Engineer: The target is the ribonuclease VapC from Pseudomonadota: MPADIAFDSNMVLYLLSTEEAKAETAARLLSQKGVVSVQVLNEVSNVMRRKWQMDWEEIDDFLQALMPVCIIRPLTLSVHRLGLDLARRHHFSIYDAMIVAAAIDSGCRVLYSEDMQHGFTVESLQIINPFHA

The starting nanobody is: QLQLVESGGGLVQAGGSLRLSCTASGSPNIWGWFRQGPGKEREFVAVIFVINNEPYYVDSVKGRFTISRDNAKNTLYLQMNSLKSEDTAVYYCAAIRVPEKPKIYWGKGTRVTVSS

Analyst: All structures and binding effects here are computed and would need experiments to confirm them.

Engineer: In the model, does N52T tighten or loosen the complex?

Analyst: It tightens the modelled complex. The binder's Asn52 hydrogen-bonds to the backbone of target Ala27, whereas threonine rests against Ala27 and Arg28. This helical patch seems to reward packing more than that bond. The variant becomes the reference, the design on which further mutations are made.

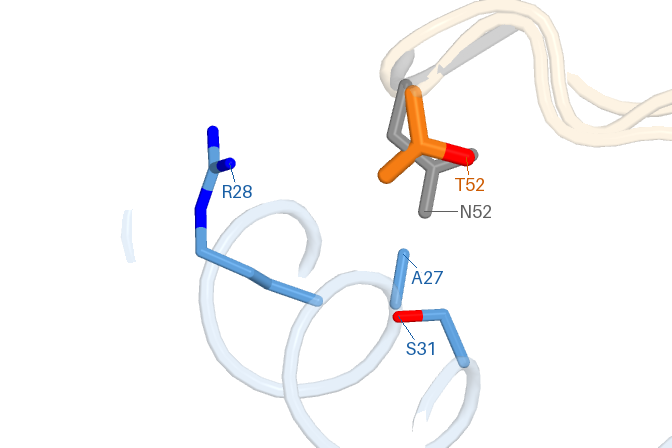
N52T beside target Ala27, Arg28 and Ser31, with the old side chain gray, the new one orange and target residues blue. Each close-up shows one of several predicted models, with close polar atoms joined by dashes; the description keeps to bonds found in a majority of the models.

Engineer: If we swap in Y56R, does the binder hold on any differently?

Analyst: Yes, its predicted hold is far weaker. Tyr56 lies against target Pro68 and Val69. Arginine keeps Val69 and hydrogen-bonds to the backbone of target Ser31, but leaves Pro68. A flexible, charged chain probably covers this nonpolar patch less well than a ring. Tyr56 stays.

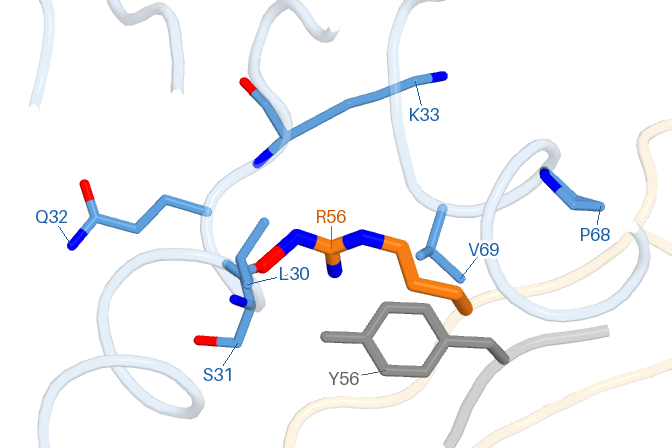
Y56R with target Ser31, Pro68, Val69 and their neighbors.

Engineer: Is P99I deleterious to binding?

Analyst: No, it is predicted to be advantageous, and it joins the reference. Both residues only graze target Thr18, so direct contacts don't explain the gain. Nearby, binder Pro102 picks up target Met54, which may reflect a small adjustment of the loop.

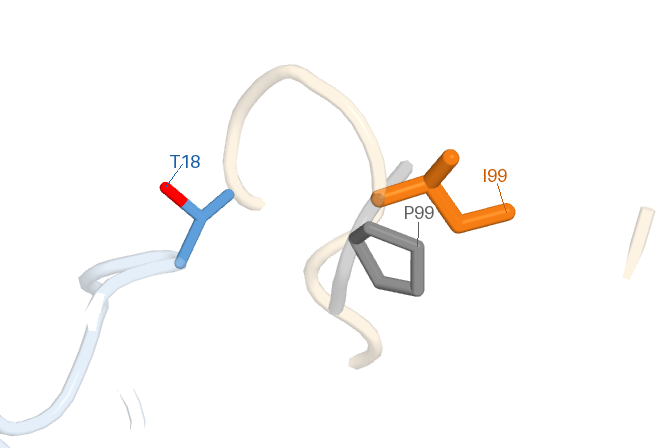
P99I near target Thr18.

Engineer: Does P102L give the target a stronger partner than the reference?

Analyst: No, a far weaker one in the prediction. Leucine meets the same target residues, Leu16, Trp52 and Met54. Elsewhere, though, binder Lys101 loses its hydrogen bond to target Gln53, and binder Thr52 and Val98 part from target Arg28 and Ser17, respectively. Proline restricts the backbone and may hold this loop in shape, so it stays.

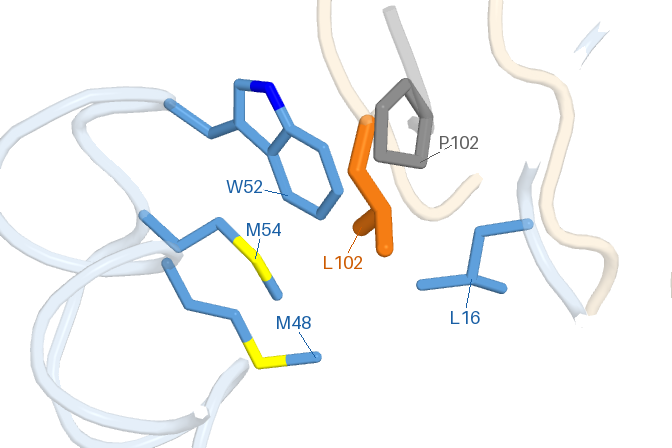
P102L among target Leu16, Met48, Trp52 and Met54.

Engineer: Does P28V tighten or loosen the complex?

Analyst: Neither; the modelled complex is about as tight as before. Neither proline nor valine makes lasting contact with the target from this position, which fits the neutral result. The reference keeps Pro28.

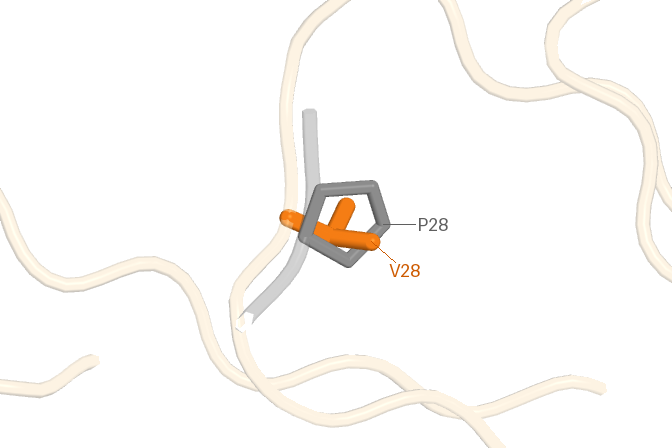
P28V, with no target residue close enough to draw.

Engineer: With T52S, Y56N and P102E together, does the binder's hold change?

Analyst: Yes, it is expected to lose much of its hold, and the reference stands. In the reference, these positions cover target Ala27 and Arg28, Pro68 and Val69, and Leu16, Trp52 and Met54. The variant cannot be placed reliably, so its contacts are unknown. More polar side chains plausibly suit those patches poorly, but no single mutation can be blamed.

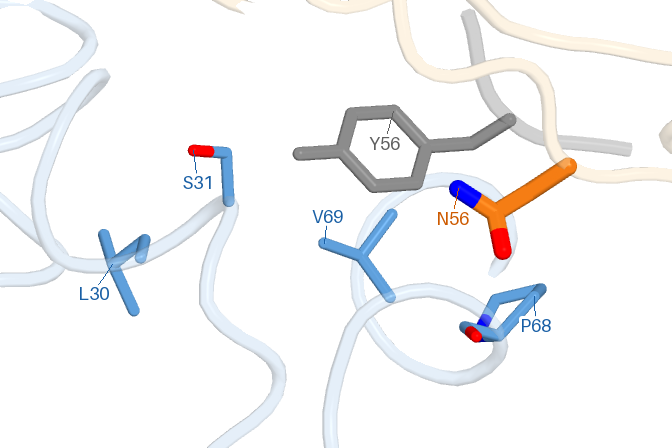
Y56N with target Leu30, Ser31, Pro68 and Val69.

Engineer: Is the combination of E54L, Y56I and I99L deleterious?

Analyst: Yes, severely so in the model, and it is dropped. Binder position 54 moves from target Ser31 to Arg28, Ile56 trades target Pro68 for Ser31 while keeping Val69, and Leu99 still only brushes target Thr18. Despite some new packing elsewhere, binder Arg42 loses its salt bridge to target Glu57, and binder Phe44 its backbone hydrogen bond to target Gln64. Removing the tyrosine may contribute, as Y56R suggests.

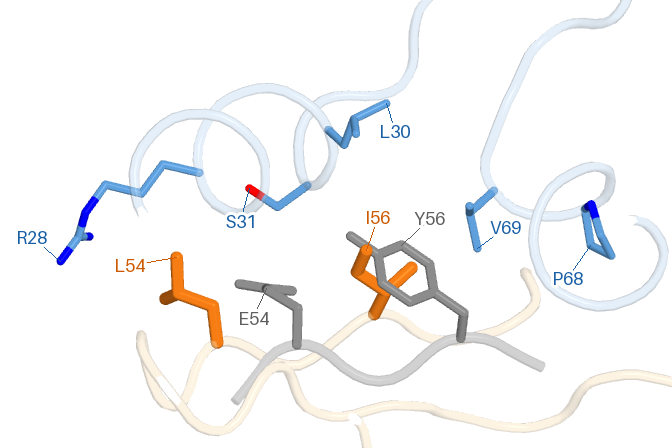
Y56I and E54L near target Arg28, Ser31, Pro68 and Val69.

Engineer: Does T52V make the binder a stronger partner?

Analyst: No, an equivalent one by prediction. Valine has threonine's shape with a methyl replacing the hydroxyl, and it keeps target Ala27 and Arg28 while adding Glu24. Binder Ile51 gains target Glu20, but binder Val98 and Pro102 lose target Ser17 and Met54. These changes may cancel, and Thr52 stays.

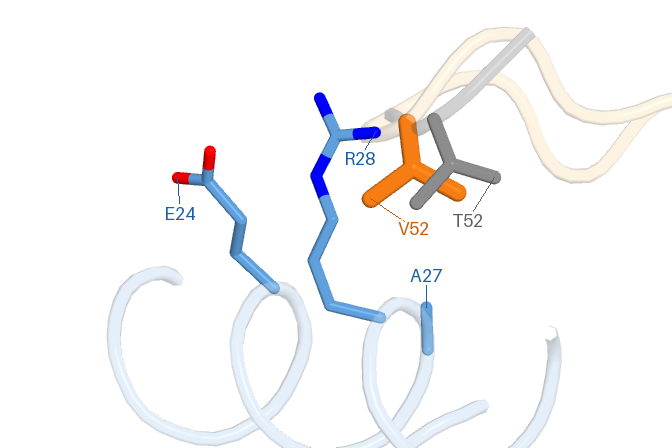
T52V beside target Glu24, Ala27 and Arg28.

Engineer: Do T52E, P102R and I104H together tighten or loosen the complex?

Analyst: They loosen the modelled complex greatly, so none is kept. Glu52 only skims the target helix where threonine sits snugly. Arg102 hydrogen-bonds to the backbone of target Leu16 but leaves Met54, while His104 meets target Glu58 as isoleucine does. Binder Lys101 loses both Trp52 and Gln53 on the target. That echoes P102L, although this variant cannot separate the mutations.

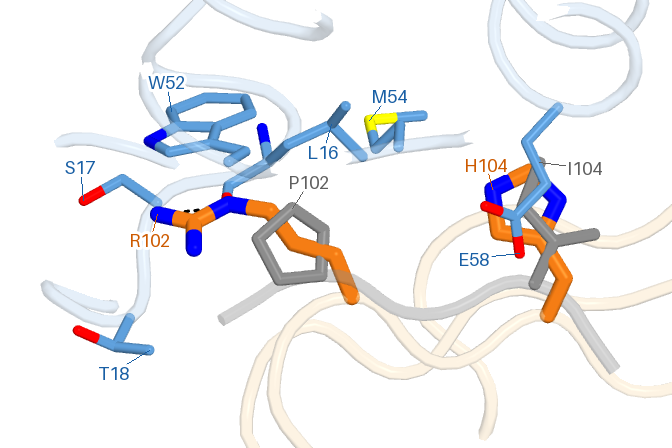
P102R and I104H with target Leu16, Trp52, Met54 and Glu58.

Engineer: If we swap in I96Y, V98F and K101Q, is the hold any different?

Analyst: Yes, the computed hold weakens, and the reference is unchanged. Tyr96 stays against target Leu16 and adds a hydrogen bond to its backbone. Phe98 also keeps Leu16 but exchanges target Ser17 and Thr18 for Leu15 and Ala23. Gln101 hardly reaches target Trp52 and lacks lysine's bond to Gln53. Either the bulkier rings or the missing lysine could be responsible.

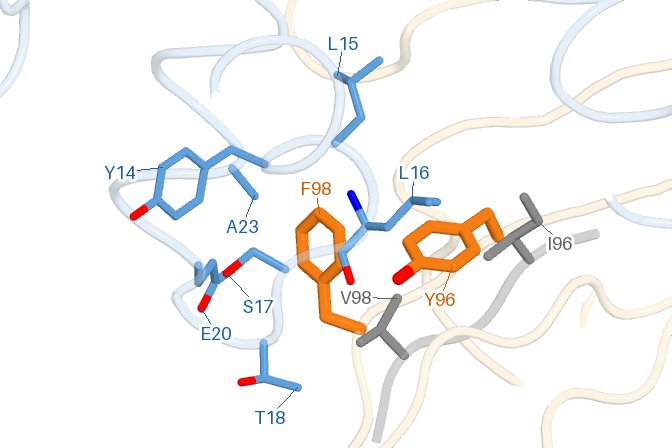
V98F and I96Y near target Leu15, Leu16, Ser17, Thr18 and Ala23.

Engineer: Is combining F49I, I99P and I104F deleterious?

Analyst: No, it is predicted to be neutral. Where Ile104 meets only target Glu58, phenylalanine also reaches Met54, Asp61 and Phe62. However, Ile49 keeps target Leu15 and loses Val69, and binder Arg42 loses its salt bridge to target Glu57. Pro99 still just grazes target Thr18, but reverses an earlier favorable mutation. Gains and costs may balance, and the reference stands.

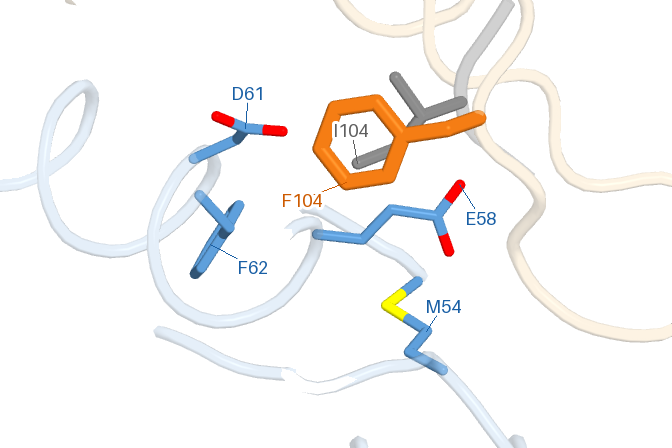
I104F with target Met54, Glu58, Asp61 and Phe62.

Engineer: Do F49Y, I96H and I104H give the target a stronger partner?

Analyst: No, the model gives it a much weaker one, which is set aside. Each position keeps its old contacts. Tyr49 adds a hydrogen bond to the backbone of target Ala65, His104 adds one to target Asp61, and His96 reaches target Phe62. Elsewhere, packing against target Arg28, Ser17 and Met54 is lost. Burying polar groups strips away their water, perhaps costing more than the new bonds repay.

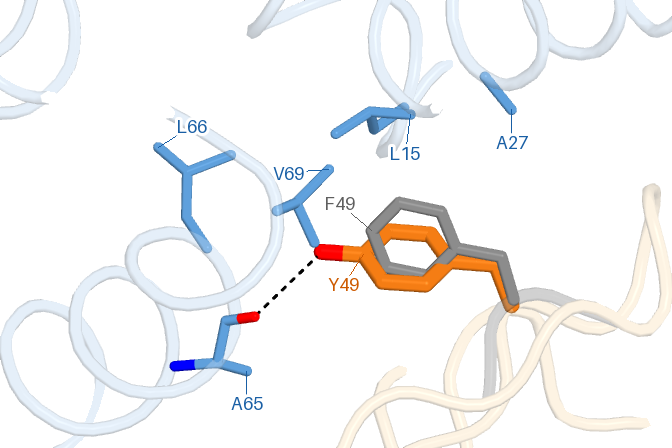
F49Y among target Leu15, Ala27, Ala65, Leu66 and Val69.

Engineer: Does V47W make the complex tighter or looser?

Analyst: Neither; predicted binding is about the same. Val47 scarcely reaches target Ala65, while tryptophan lies against Phe62, Ala65 and Val69. Binder Thr52 and Tyr56 lose target Arg28 and Pro68, however, so filling this space may displace useful packing. Val47 stays.

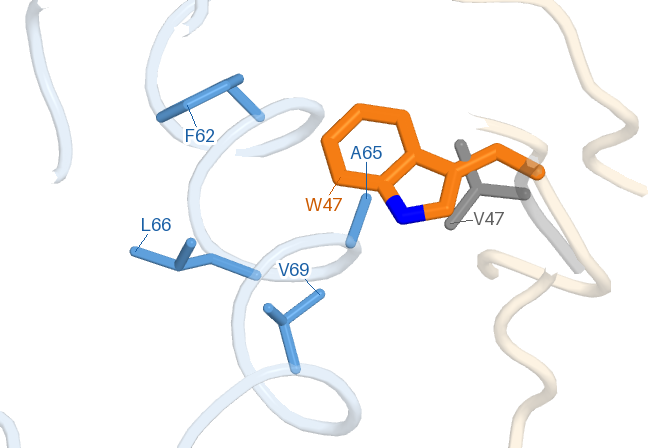
V47W beside target Phe62, Ala65, Leu66 and Val69.

Engineer: With I99V, does the binder hold on any differently?

Analyst: Not really; the computed hold is much as before. Both side chains make only glancing contact with target Thr18, so isoleucine's extra carbon seems dispensable. Binder Arg42 gains a backbone hydrogen bond to target Gln64 without evident benefit. The reference keeps Ile99.

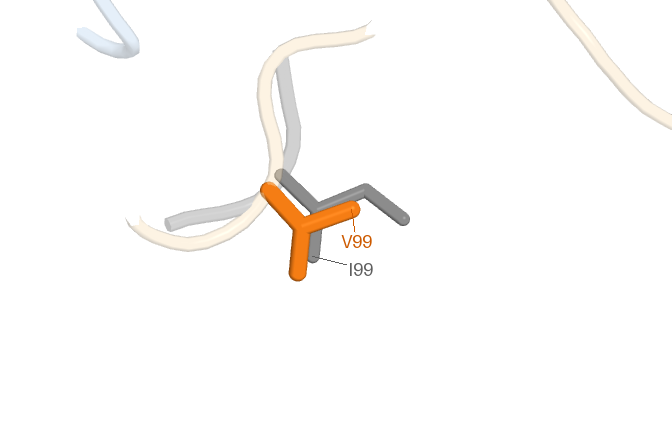
I99V, with no target residue near enough to be shown.

Engineer: Are F49I, T52I and I104F together deleterious?

Analyst: No, they are advantageous in the prediction, and all enter the reference. Phe104 again extends from target Glu58 to Met54, Asp61 and Phe62. Ile49 retains target Leu15 and Val69, Ile52 retains target Ala27 and Arg28, and binder Ile51 gains target Glu20. The ring's broader packing plausibly helps. Still, the neutral variant containing F49I and I104F differs from this one at both 52 and 99, so no mutation earns the credit alone.

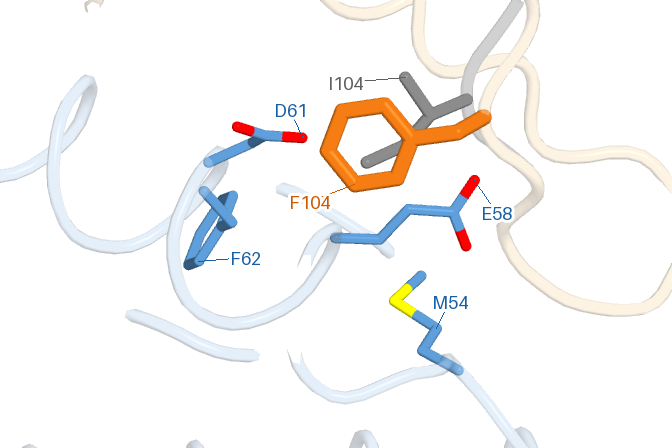
I104F amid target Met54, Glu58, Asp61 and Phe62.

Engineer: Which design is best overall?

Analyst: This last variant, which carries F49I, N52I, P99I and I104F relative to the start. It is predicted to bind far better than the starting nanobody, with a confidently modelled interface.

Its sequence is: QLQLVESGGGLVQAGGSLRLSCTASGSPNIWGWFRQGPGKEREFVAVIIVIINEPYYVDSVKGRFTISRDNAKNTLYLQMNSLKSEDTAVYYCAAIRVIEKPKFYWGKGTRVTVSS

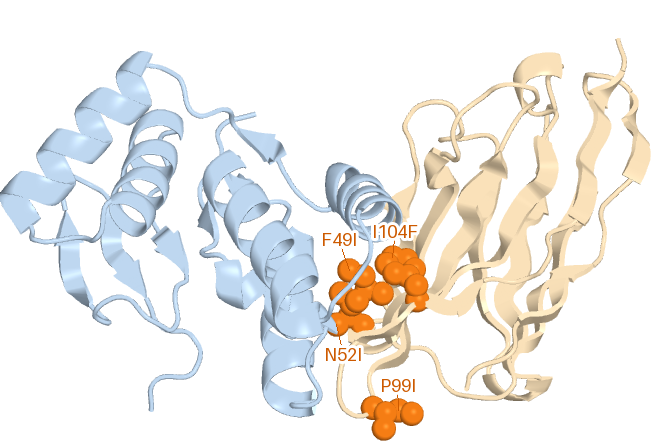
The whole final complex, with the target pale blue, the binder pale orange and side chains that differ from the start as orange spheres.

Engineer: What does this target want from a binder?

Analyst: The predictions favor nonpolar packing across its helices. On the binder, that means a branched residue at 52 against target Ala27 and Arg28, tyrosine at 56 over target Pro68 and Val69, and proline at 102 by target Leu16, Trp52 and Met54. Isoleucine or valine suits 99. With support only from combined mutations, they also favor phenylalanine at 104 reaching target Met54 and Phe62, and nonpolar residues at 49, 96 and 98 around target Leu15 and Leu16.

The best model also retains binder Arg42's salt bridges to target Glu57 and Asp61, and hydrogen bonds from binder Lys101 and the Phe44 backbone to target Gln53 and Gln64, respectively. The predictions disfavor replacing binder Tyr56 or Pro102, or putting several polar or charged groups at packing positions. An added contact or hydrogen bond is no assurance of better predicted binding, especially when others are lost.